A phenylalanine sits on a strand of the target, pyridine nucleotide-disulfide oxidoreductase from Klebsiella pneumoniae, forming a greasy patch with nearby valine and tyrosine side chains. A 79-residue minibinder was modelled against this site, and a script chose its substitutions. Every structure and outcome here reflects a prediction of the interface, and none was measured in a lab.

Target sequence: MVRSIRCNIQILGIPQAGSRTIVRDEPQGAIYFSLNADGRLTQLVAFNNARIVKLAKRWMAAGRDLSNVPLADPTFSLMSLR

Starting binder: DAEVTLRFYLPPKYIALIKKSTKPIIKEARKLGFKKVTIYFINLDDDDDDDEEEEEGGDEKIAEDFLYLILAYLLKAIQ

At the start, the binder's first strand paired backbone to backbone with target residues I5 to G13. Its second helix laid Y73 against the target's Y32, V45 and that phenylalanine, F47. Each step was made from, and compared with, the best design so far, called the baseline.

## Step 1: Three aliphatic replacements

E3->L + Y14->I + Y73->A was expected to hurt. Binder position 3 kept its backbone pairing but lost its salt bridge to target R6. The new isoleucine only grazed target I14, and alanine hardly reached the F47 patch. The lost tyrosine packing plausibly contributed, though no substitution was tested alone.

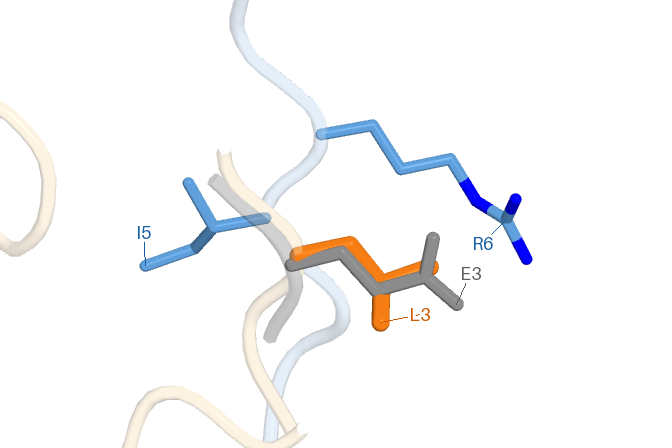
E3->L beside target I5 and R6, with the old side chain gray, the new one orange and target residues blue. Each close-up shows one of several predicted models, with close polar atoms joined by dashes; the description keeps to bonds found in a majority of the models.

## Step 2: Lysine and proline

E3->K + F8->P was expected to hurt badly. The binder could no longer be placed reliably. Proline lacks an amide hydrogen and fits strands poorly, so it may have disrupted the pairing, while lysine would bring positive charge near target R6.

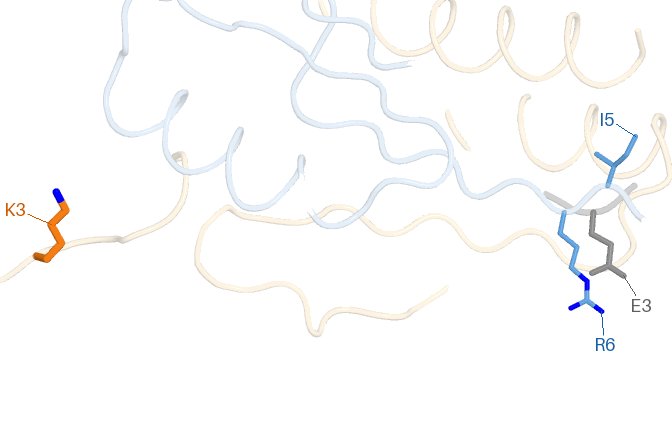
E3->K near target I5 and R6, with the variant laid onto the baseline pose.

## Step 3: Both helices

Y14->E + F66->W + A77->Q was also expected to hurt. Binder F66 had rested against target I11, I14 and P15, but tryptophan found no lasting contact. Glutamine gave up alanine's packing against target C7 and F47, and the binder shifted, perhaps to accommodate the larger side chains.

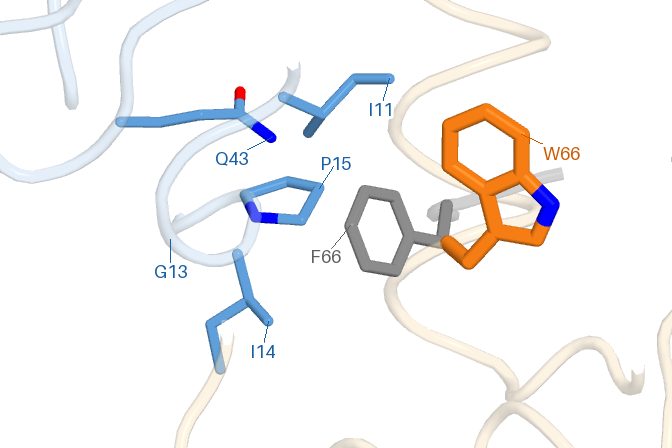
F66->W with target I11, I14 and P15.

## Step 4: Neighbors in the strand

For L6->N + R7->K, the expected harm was large, and no dependable pose emerged. Binder L6 had leaned on target I9, while R7 paired with the target backbone at I9 and I11. Polar asparagine probably suited that hydrophobic spot poorly, although lysine may share the blame.

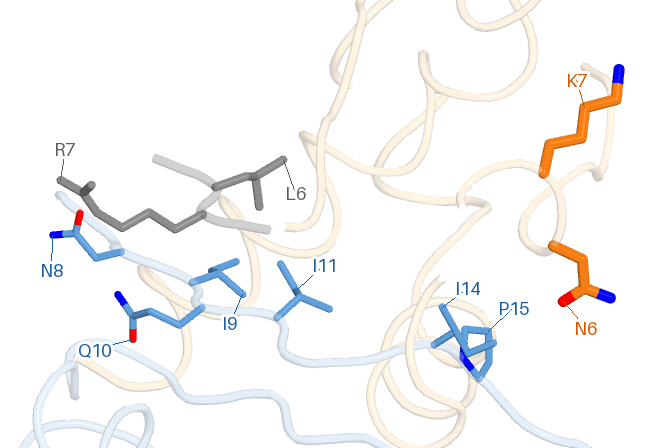
L6->N + R7->K near target N8 to I11, overlaid on the baseline pose.

## Step 5: A valine and two rings

L10->V + L44->F + F66->Y was expected to hurt. Binder F44 reached target M60, and Y66 hydrogen-bonded to the backbone of target G13. However, Y66 lost touch with target I11 and valine only brushed G13, losses that may have outweighed the gains.

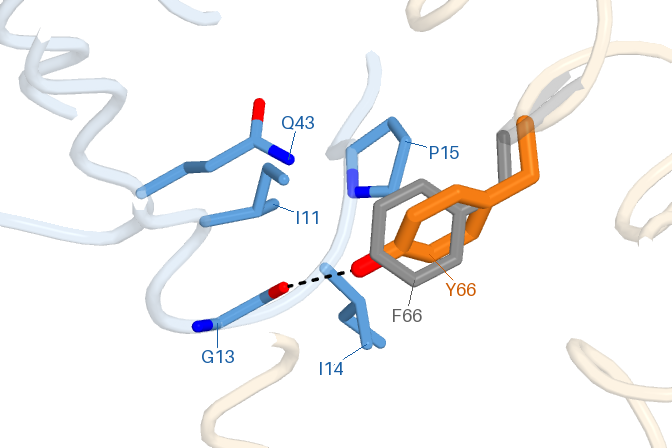
F66->Y beside target I11, G13, I14 and P15.

## Step 6: Serine and leucine

E3->S + Y73->L was expected to make little difference, so the starting design remained the baseline. Leucine left target Y32 but covered I9, I11, V45 and F47, suggesting that hydrophobic bulk could stand in for the ring. Serine kept the strand pairing without the salt bridge.

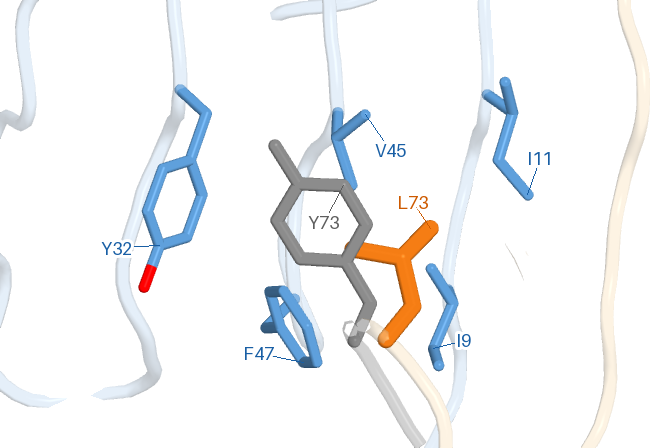
Y73->L among target I9, I11, Y32, V45 and F47.

## Step 7: Glycine in the strand

L10->G + I62->L was expected to hurt. Binder position 10 stopped contacting target G13, and position 62 lost its faint touch on target I14. The pose moved and binder Y14 met G13, apparently without making up for the missing leucine.

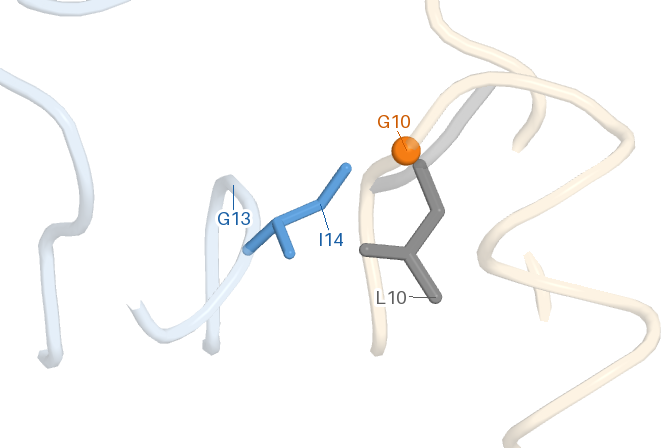
L10->G next to target G13 and I14.

## Step 8: Two fewer acids

L44->I + E60->L + D65->A was expected to help and became the baseline. Isoleucine kept the contacts with target L12 and K57, and L60 reached target I5, where glutamate had made no stable contact. Position 65 lost a faint touch on target P15.

The binder also shifted. Its A63 and L67 now met target F47 and V45 respectively, its F66 left I11 and P15, and its Y73 left Y32. The benefit may have come from this rearrangement as much as from any one side chain.

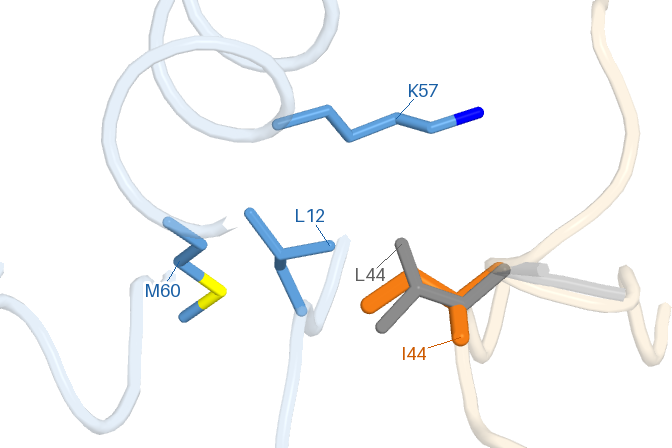
L44->I beside target L12, K57 and M60.

## Step 9: Alanine, lysine and phenylalanine

On the new baseline, L6->A + R7->K + L74->F was expected to hurt. Alanine scarcely reached target I9 and I11. Lysine kept the backbone pairing but lost arginine's hydrogen bond to target N8 and its packing on Q10. Binder position 74 kept its partners, making the strand the likelier source of trouble.

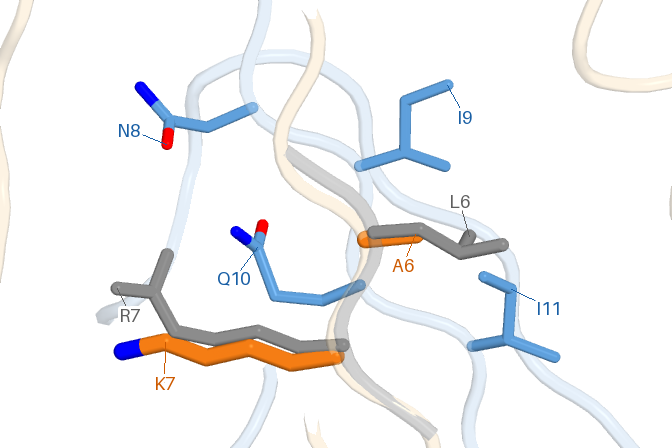
L6->A + R7->K along target N8, I9, Q10 and I11.

## Step 10: Two smaller side chains

D1->S + L67->A was expected to help, and both were carried forward. Serine preserved the backbone bond to target I5. Alanine kept target F47 while releasing Y32 and V45, and binder E64 gained a hydrogen bond to Y32. Trimming the leucine may have made room for it.

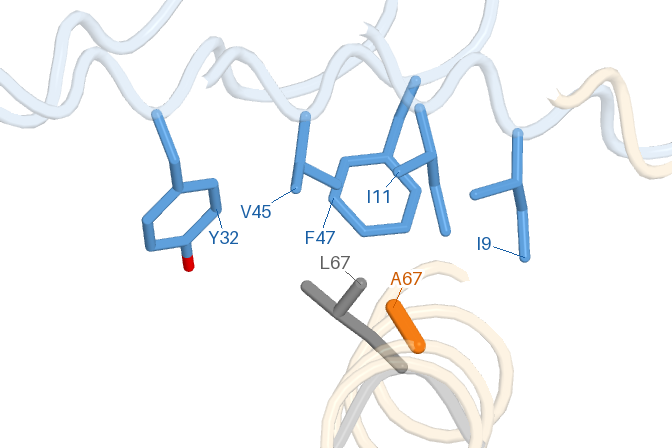
L67->A facing target Y32, V45 and F47.

## Step 11: Glutamines and an aspartate

E55->Q + L60->Q + E64->D was expected to hurt. Binder L60, by now resting on target G29, became a glutamine that only skimmed the surface. Aspartate kept the hydrogen bond to target Y32 but lost glutamate's packing against Y32 and F47, probably because it is a carbon shorter.

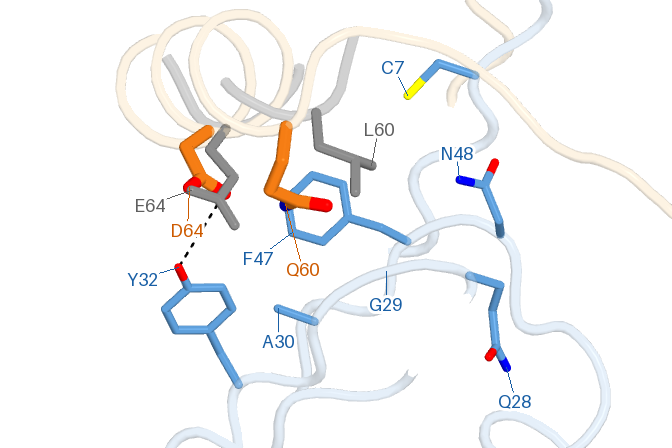
L60->Q + E64->D near target G29, A30, Y32 and F47.

## Step 12: Glutamine and methionine

E55->Q + F66->M was expected to hurt a great deal. Binder F66 had been lying against target I9, whereas neither new side chain held a contact. The binder's I44 and L60 also lost packing. Since E55 had made only glancing contacts, the missing ring seemed the likelier cause.

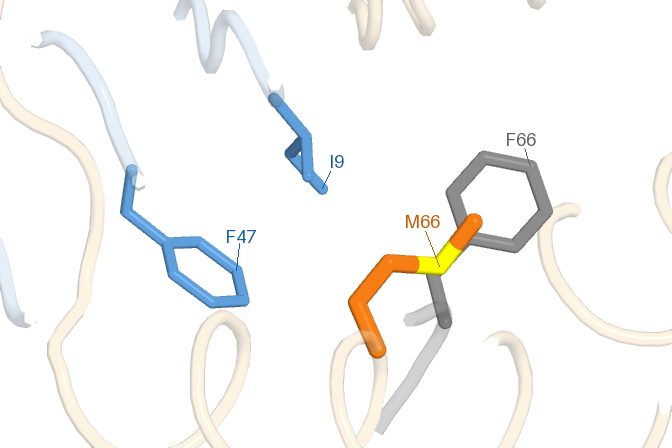
F66->M with target I9 and F47.

## Step 13: Near the N-terminus

Heavy harm was expected from S1->P + E3->D + F8->W. Proline lost the backbone bond to target I5. Aspartate stayed paired but dropped glutamate's contacts with target S4 and R6, including the salt bridge. Tryptophan still met target I11, so the contacts did not reveal its role.

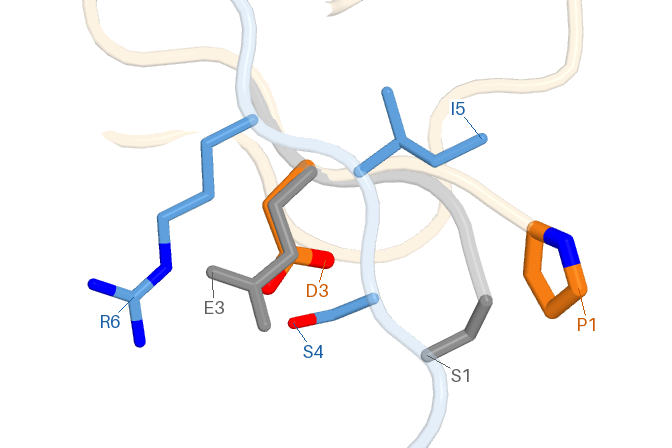
S1->P + E3->D beside target S4, I5 and R6.

## Step 14: Bulk at both ends

A2->M + I78->F was expected to hurt. Methionine grazed target I5 as alanine had, and phenylalanine kept isoleucine's contacts with target I14 and P15. The contacts did not explain this result.

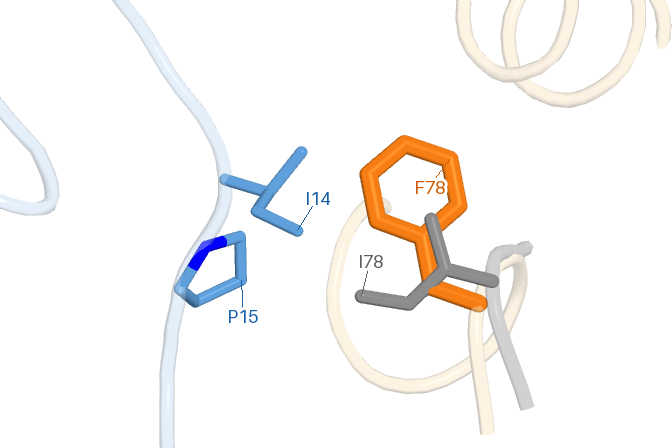
I78->F against target I14 and P15.

## Step 15: Enlarging two small residues

G57->K + A63->F was expected to hurt severely. The binder's glycine had made a backbone hydrogen bond to target N48, which lysine lost. Phenylalanine added target I5 to alanine's partners, C7 and F47, but binder E64 lost its bond to target Y32 and came near the like-charged D25. Both positions may need to stay small.

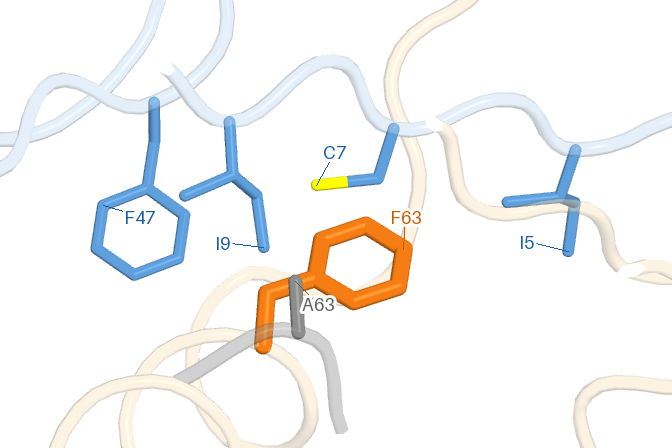
A63->F among target I5, C7, I9 and F47.

## Step 16: The acidic loop and first helix

A29->G + E55->N + D59->A was expected to help and gave a new baseline. Where binder E55 had brushed target N8 and N48, asparagine nestled against A50 and R51 and hydrogen-bonded to their backbone. That seemed the likeliest benefit, since binder G29 had no stable target contact and A59 only faint ones. Binder E3 lost its salt bridge along the way.

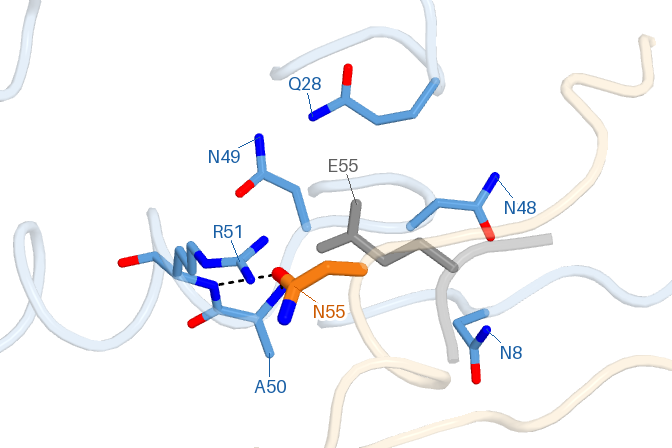
E55->N near target N8, N48, A50 and R51.

## Step 17: Serine and valine

T5->S + E64->V was expected to be neutral and was not kept. Serine maintained the backbone pairing with target C7 and I9. Valine lost the hydrogen bond to target Y32 but still touched F47. Together with step 11, this hinted that packing mattered more than the hydrogen bond at binder position 64.

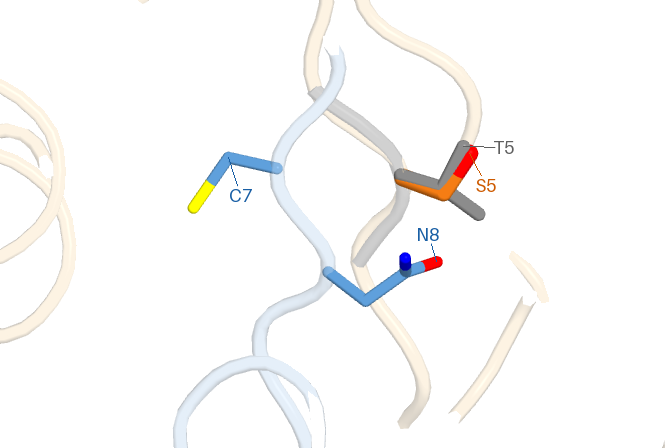
T5->S alongside target C7 and N8.

## Step 18: A more hydrophobic strand

V4->M + R7->L was expected to hurt considerably. Methionine kept valine's target partners, C7 and I9. Leucine touched target Q10 but could not reproduce arginine's hydrogen bond to N8. Contacts with target S4, A50 and K57 also disappeared, suggesting a disturbance beyond the strand.

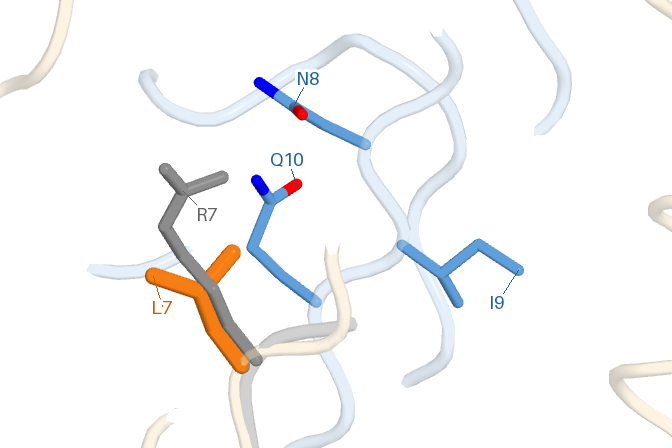
R7->L beside target N8, I9 and Q10.

## Step 19: Three larger side chains

F8->Y + A59->L + L74->F was expected to hurt. Each gained a target contact: tyrosine with the G13 backbone, leucine with I5 and phenylalanine with I14. Meanwhile, binder R7 lost its bond to target N8 and binder L10 came off G13, which may have cost more.

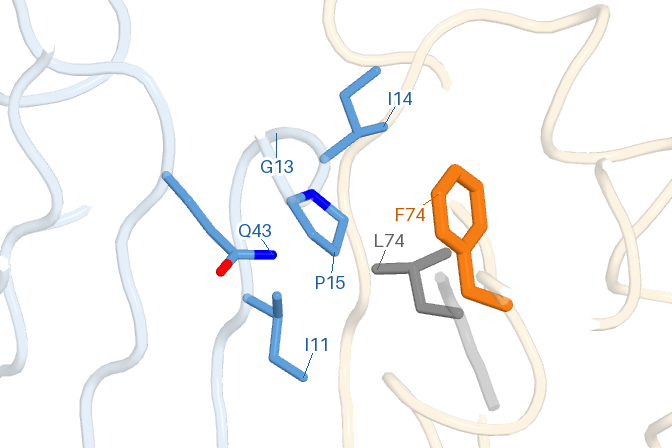
L74->F near target I11, I14 and P15.

## The resulting design

The best design came from step 16 and carried D1->S + A29->G + L44->I + E55->N + D59->A + E60->L + D65->A + L67->A. It was predicted to be far better than the start, with a confidently modelled interface.

Final binder: SAEVTLRFYLPPKYIALIKKSTKPIIKEGRKLGFKKVTIYFINIDDDDDDDEEENEGGALKIAEAFAYLILAYLLKAIQ

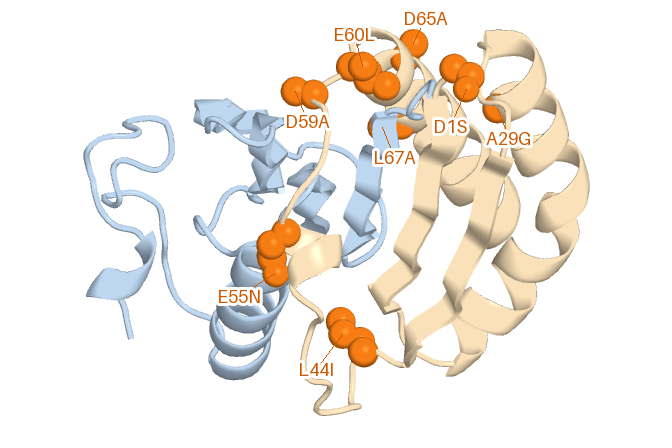
The final complex, with the target pale blue, the binder pale orange and side chains that differ from the start as orange spheres.

## What this target wants

The predictions favored a binder strand paired with target I5 to G13 through the backbones of binder positions 1, 3, 5, 7 and 9. Between them, hydrophobic V4, L6 and F8 covered target C7, I9 and I11, while binder Y9 and L10 reached L12 and G13 respectively. Every variant replacing binder L6, R7, F8 or L10 fared worse, though always alongside other substitutions. The salt bridge to target R6 appeared dispensable.

Over target F47, the favored helix had small residues at binder positions 63 and 67 and a side chain able to pack at 64. Farther along, the binder's aliphatic I70, L71, L74, L75 and I78 covered target I11, V45, I14 and P15. In the binder's loops, the predictions favored aliphatic residues at 44 and 60, asparagine at 55 and glycine at 57, with acidic D50, E52 and E53 facing target K54, R51 and R6.

They argued against proline or glycine in the pairing strand, a polar or tiny residue at binder position 6, and replacing binder F66. They also disfavored new aromatic rings at binder positions 44, 63, 74 and 78, even when those rings touched more of the target.